User: What chemical problem does this site on an exonuclease domain-containing protein from Rhodobacterales pose for a minibinder?

Advisor: It mixes exposed nonpolar side chains with charged residues and loop backbone. A binder has to cover the greasy parts while compensating polar groups for the water it displaces. The structures and binding effects discussed here are all computed, not measured.

User: The target sequence is: MRAQDFIFLDFEASSLSPQSWPIEAGAAWLDEKGNACSWSSLIRPAPAWPRSDWADAAENVHGIPQQELDHAPEAGRAAQELAGLLAGRTPVADAPEFDQRWLERLFAVRPGLDVPLIRDFNDVADEAFDGLVLDRLYEKLSRQPRPHRAGPDALRMARAFAHARAIATGQRG

The starting binder, 73 residues long, is: QRVEFGAEEEYGYSRITGNSDDALETMLLIMRSLLTPEQRARFDAVVAEARAAGLSNREILRRANAAQEELLR

In silico complex, binder last:
Amino acid sequence: MRAQDFIFLDFEASSLSPQSWPIEAGAAWLDEKGNACSWSSLIRPAPAWPRSDWADAAENVHGIPQQELDHAPEAGRAAQELAGLLAGRTPVADAPEFDQRWLERLFAVRPGLDVPLIRDFNDVADEAFDGLVLDRLYEKLSRQPRPHRAGPDALRMARAFAHARAIATGQRG
Amino acid sequence: QRVEFGAEEEYGYSRITGNSDDALETMLLIMRSLLTPEQRARFDAVVAEARAAGLSNREILRRANAAQEELLR
């Protein structure tokens, strides 16, 4: 698997309960030159999503009031845009059991969208790198600010992966 | 250059968790916030048991998630 075959996902959500729903999606990937690219969208809740499932503690983290979502892109539009970015790539997240739920819920609003299995970032990192290079990956990840917004948080993972890749290819010399 | 091996300290800190300690604590706080005081006591006991068993941050999160799912039924 090449580095550009991965896409790093992050979601912000209404809560972490089984009934939680996505409020923001973020994706980051590396182009063929190794540059980090990103996309993000707030998500207008679909009618079927339980608006009452809302954790104030989550809002204190992401800073997005529920009423702001009434002005966001429709869930179906966000789903279609994200599905286009996932095509041909392997999605990766740092807590995939949660991001998997939110991805499934988002894609369910549009018929015909296939929901890929999200890989664990730690597994992907362990497969791609070892030793000191792997240490540098996690160092780079930990040093980046974490604004708790889906786009920038996804970008943290992509940048850590790119950093490790650059070290690994230089080490071949 | 061996003295410049800050990566070993970063490695132990970052790599063992898989997720940062801050990320785990934030997720536990959010889960906990939806529970009643009685449910929180049970939730906290699951988390405490997982920590005492030396489980990774990922495993602690899985145990906590399963506990909140049961409690919120």

How do they meet?

Advisor: On binder helix 2, M27 and M31 rest on target L16 and F98, with I30 and L34 extending the nonpolar face. On helix 4, L61 and N65 lie against target F98, while R58 and E69 form salt bridges.

User: What does the first trial, binder mutations A23W+L61W, do?

Advisor: The calculation is essentially indifferent, so the starting binder remains the working design. W23, on helix 2, newly reaches target A95, and W61 adds target A95 and E97 to leucine's contact with F98. Binder R62 also gains salt bridges, yet these extra contacts bring no net predicted benefit.

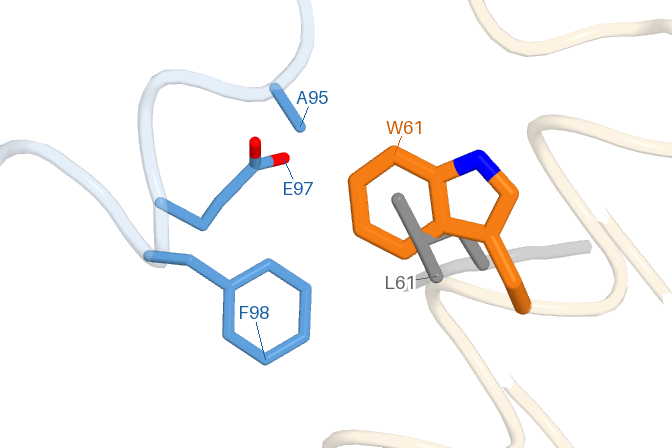
L61W beside target A95, E97 and F98, with the old side chain gray, the new one orange and target residues blue. Dashes in these pictures mark polar contacts in a single prediction; the discussion ignores those that don't recur across predictions.

User: And E4K+E10D+R58D?

Advisor: This is strongly disfavored by the calculation, which finds no reliable pose. Binder E4 and E10 had little or no target contact, but R58 hydrogen-bonded to the backbone of target D94 and paired with E97 and D120. Putting an acid among those acids is the likeliest cause, though it is not tested alone.

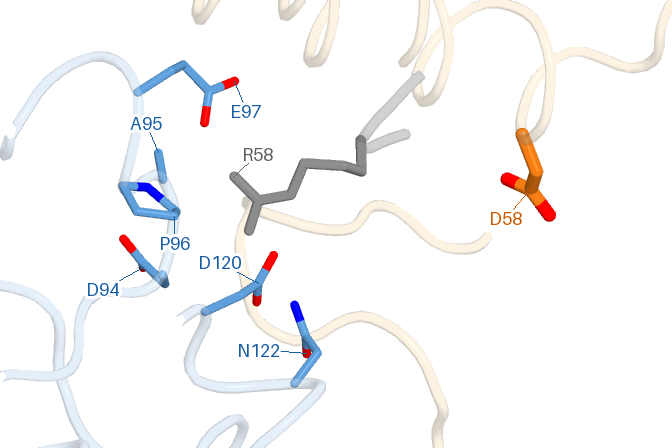
R58D laid onto the earlier pose, near target D94, E97 and D120.

User: What about E8K+S14D+R62K?

Advisor: The set is computed to be favorable and becomes the working design. Binder loop positions 8 and 14 make no steady contact before or after, and K62 loses arginine's faint touch on target E97. The pose shifts, but the contacts do not explain the gain.

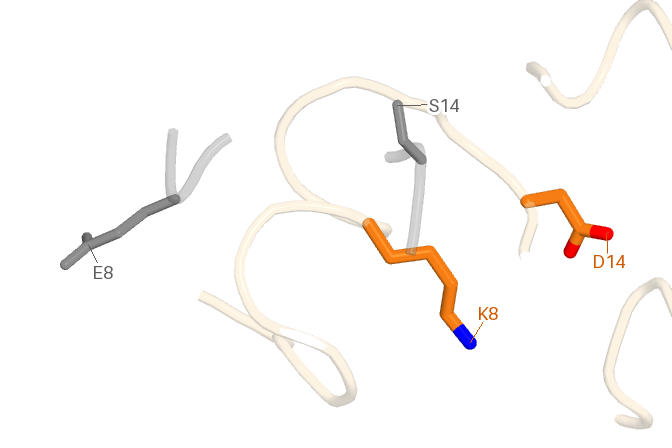
E8K and S14D, with the old binder laid onto the new pose and no target residue close enough to draw.

User: How does Y11H+N19W fare?

Advisor: The calculation favors it, and both mutations are kept. In the binder loop, H11 gives up tyrosine's contact with target E139. Position 19 leaves target R146 to lie against D94 and A95, hydrogen-bonding to the D94 backbone. As the pose shifts, binder R58 gains contacts with target A95 and E97, and binder L72 meets target P18. Tryptophan's broad ring and NH plausibly suit this spot, but neither mutation is isolated.

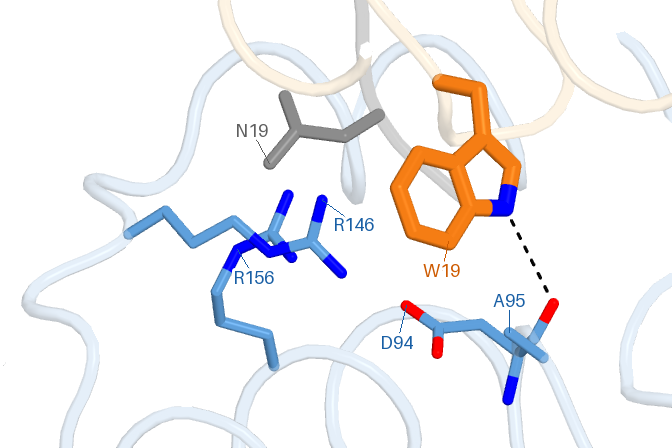
N19W with target D94, A95, R146 and R156.

User: What happens with T26W+L61M?

Advisor: It is computed to be unfavorable and is dropped. T26, on helix 2, sat against target V61, whereas tryptophan only grazes target H148. M61 still meets target F98, but binder W19, R58 and L72 each lose a contact, suggesting a disturbed fit.

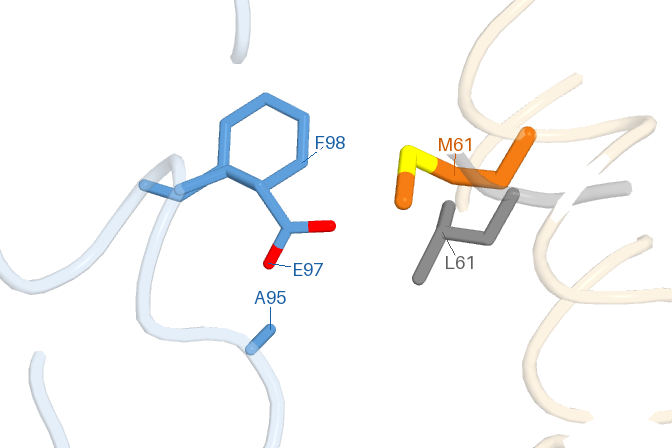
L61M beside target A95, E97 and F98.

User: And E4D+L61F?

Advisor: That pair is heavily disfavored. Binder position 4 stays off the interface, and F61 touches target F98 as leucine did. However, binder M27 loses target F98, W19 its packing on D94, and R58 its contact with A95. The ring may unsettle its neighbors, although the larger tryptophan was tolerated here in an earlier background, so size alone is a poor explanation.

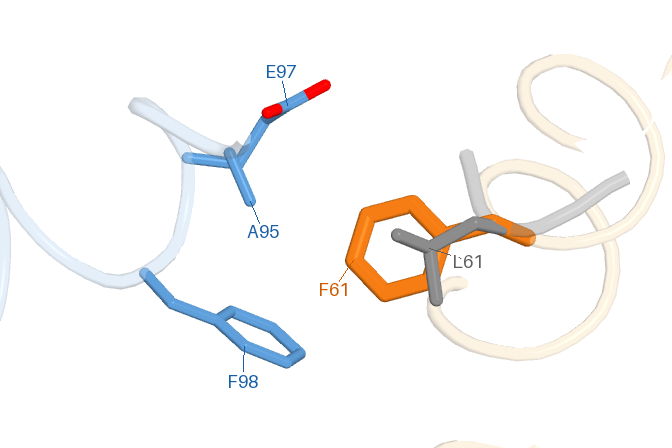
L61F beside target A95, E97 and F98.

User: What comes of L34E+Q68H?

Advisor: It is favored by the calculation and joins the working design. Binder E34 keeps leucine's contact with target A55, adds packing on L16, and hydrogen-bonds to the backbone of L16 and S17. A carboxylate is well suited to exposed backbone NH groups. Binder H68 trades glutamine's hydrogen bond to target L16 for packing on L16 and S17, while binder I30 loses target S15.

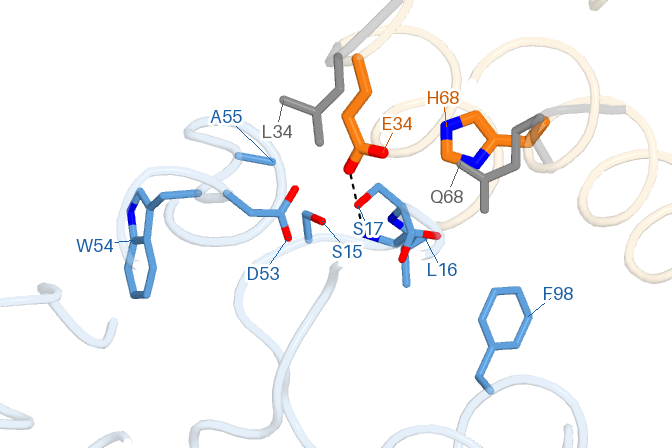
L34E and Q68H near target L16, S17 and A55.

User: What about M27F+H68E?

Advisor: The pair is computed to be very unfavorable and is not kept. F27 meets target L16 and F98 as methionine did, but E68 only brushes target L16 and S17. The pose moves, and binder E34 loses both backbone hydrogen bonds and ends up near the like charge of target D53. Either mutation could be responsible.

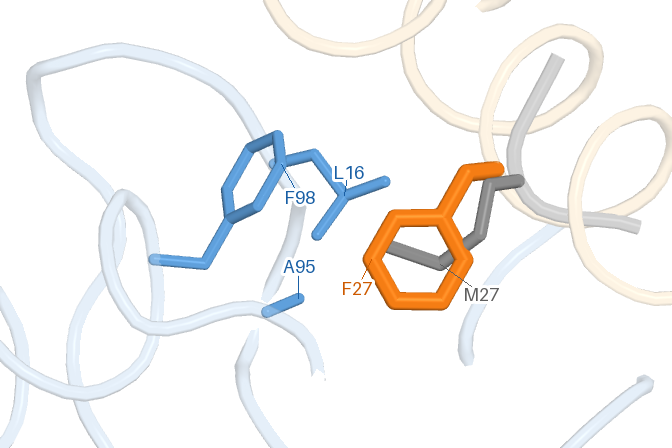
M27F beside target L16, A95 and F98.

User: And Y13L+K62H?

Advisor: The result is about neutral, so the working design stands. Binder loop position 13 loses a marginal contact with target E139. H62 turns lysine's faint contact with target E97 into a hydrogen bond, without a net predicted gain.

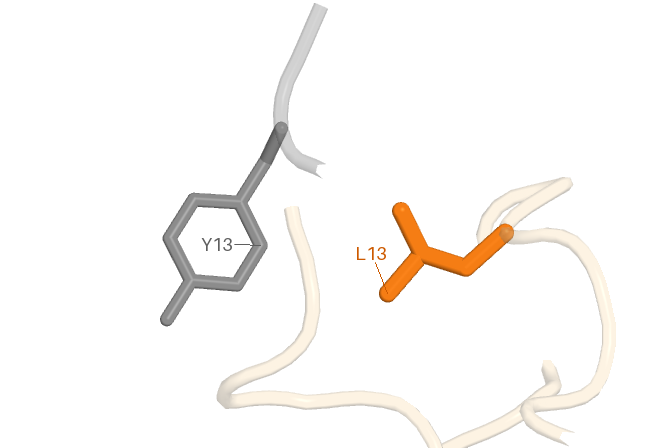
Y13L, with the old binder laid onto the new pose and no target residue close enough to draw.

User: How does W19D+E34F+K62A fare?

Advisor: The calculation strongly disfavors it and cannot place the binder with confidence. D19 puts an acid where tryptophan lay against target D94, and F34 cannot make glutamate's hydrogen bonds to target L16 and S17. Binder K62 hardly contacted anything, so the other two mutations are the likelier causes.

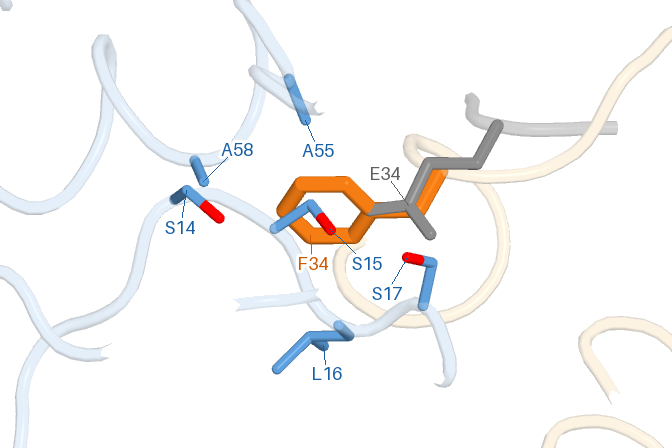
E34F laid onto the earlier pose, near target L16, S17 and A55.

User: What does R2Q+L29F do?

Advisor: It makes little computed difference and is not adopted. Position 2, on helix 1, has no steady target contact either way. F29, on helix 2, rests on target A57, which leucine only grazed, but that added coverage seems to matter little.

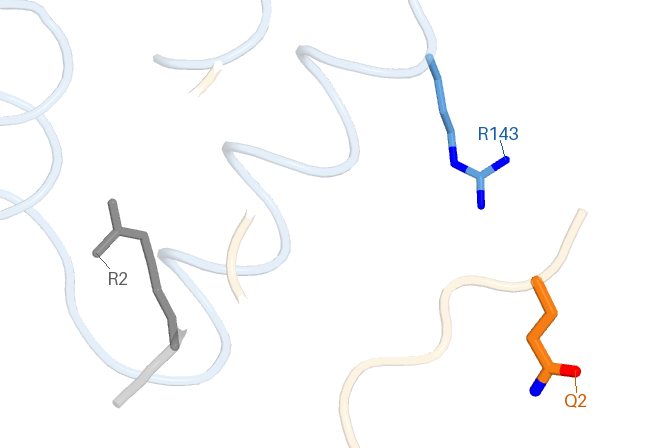
R2Q near target R143, with the old binder laid onto the new pose.

User: And R2K+E34L?

Advisor: This is disfavored. Binder position 2 again stays clear of the target, while L34 retains target A55 but loses the packing on L16 and both backbone hydrogen bonds. This near-reversal suggests that glutamate contributed to the earlier gain.

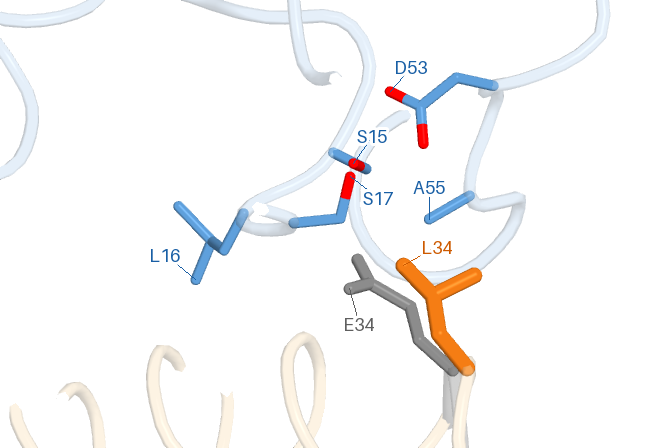
E34L near target L16, S17 and A55.

User: What about R2Q+E34K+E69D?

Advisor: It is computed to be far less favorable than the working design. Q2 remains out of contact, and D69 preserves glutamate's contact with target P18 and salt bridge to R101. K34 pairs with target D53 but gives up the backbone hydrogen bonds, and binder R58 loses target A95. The new salt bridge appears to be a poor substitute.

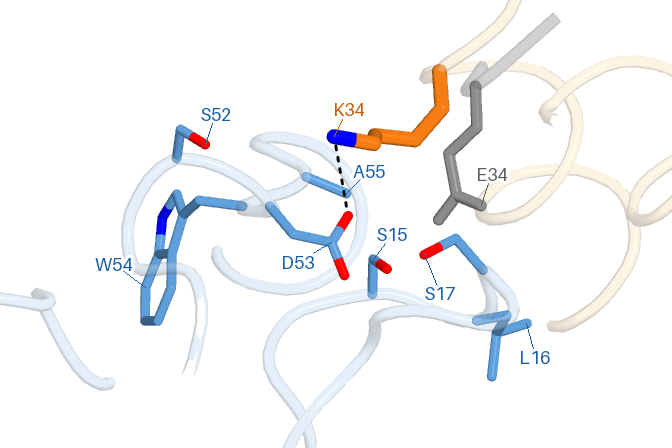
E34K near target L16, S17, D53 and A55.

User: How does R58Y+L72H fare?

Advisor: The calculation disfavors it. H72, at the binder's C-terminal end, touches target S17 and P18 as leucine did. Y58 packs against and hydrogen-bonds to target D120, but loses arginine's two salt bridges, its bond to the D94 backbone and its contact with A95. A neutral ring probably serves this acidic patch less well.

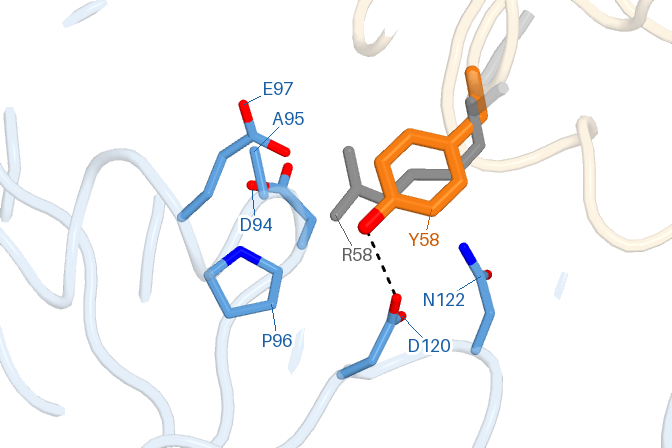
R58Y near target D94, A95, E97 and D120.

User: And E34P+R58Y?

Advisor: That is strongly disfavored. Y58 again holds only target D120, and P34 loses all of glutamate's steady contacts and may distort helix 2. The pose shifts, separating binder H68 from target S17 and binder L72 from target P18. A new hydrogen bond from binder N65 to target E97 does not compensate.

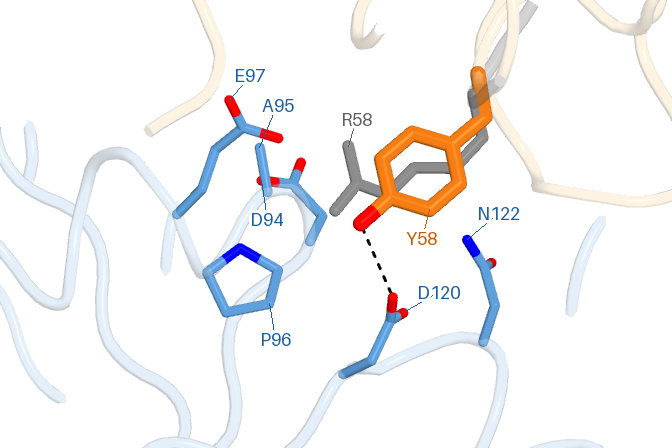
R58Y, in the variant with E34P, near target D94, E97 and D120.

User: Which design is best overall?

Advisor: The one carrying E8K+Y11H+S14D+N19W+L34E+R62K+Q68H. The calculation favors it over the start by a wide margin and predicts its interface confidently.

Its sequence is: QRVEFGAKEEHGYDRITGWSDDALETMLLIMRSELTPEQRARFDAVVAEARAAGLSNREILKRANAAHEELLR

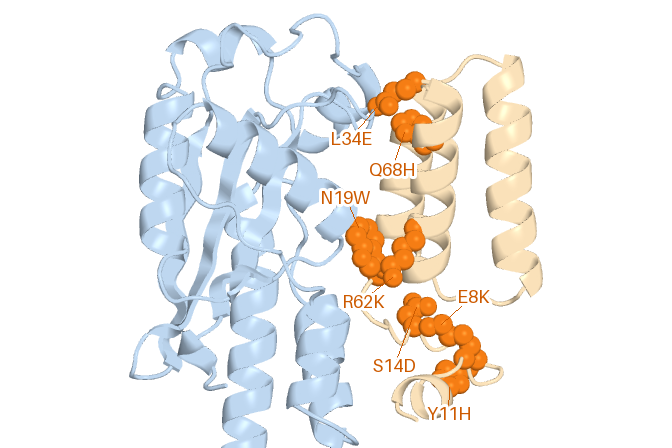
The final complex, with the target pale blue, the binder pale orange and side chains that differ from the start as orange spheres.

User: So what does this target want from a binder?

Advisor: The predictions favor a nonpolar center, with binder M27, I30, M31 and L61 covering target L16 and F98, held between polar anchors. Binder position 34 does best with glutamate bonding to the backbone of target L16 and S17, and position 58 with arginine facing target E97 and D120. The favored design also has W19 against target D94, H68 and L72 along the target's L16 to P18 loop, and salt bridges from binder E69 to target R101 and binder R15 to target D135.

The predictions argue against replacing E34 or R58, putting acids at 19 or 68, and adding bulk at 26 or 27, though each was tried alongside other mutations. No variant at 61 improves on leucine, and extra contacts alone do not ensure better predicted binding.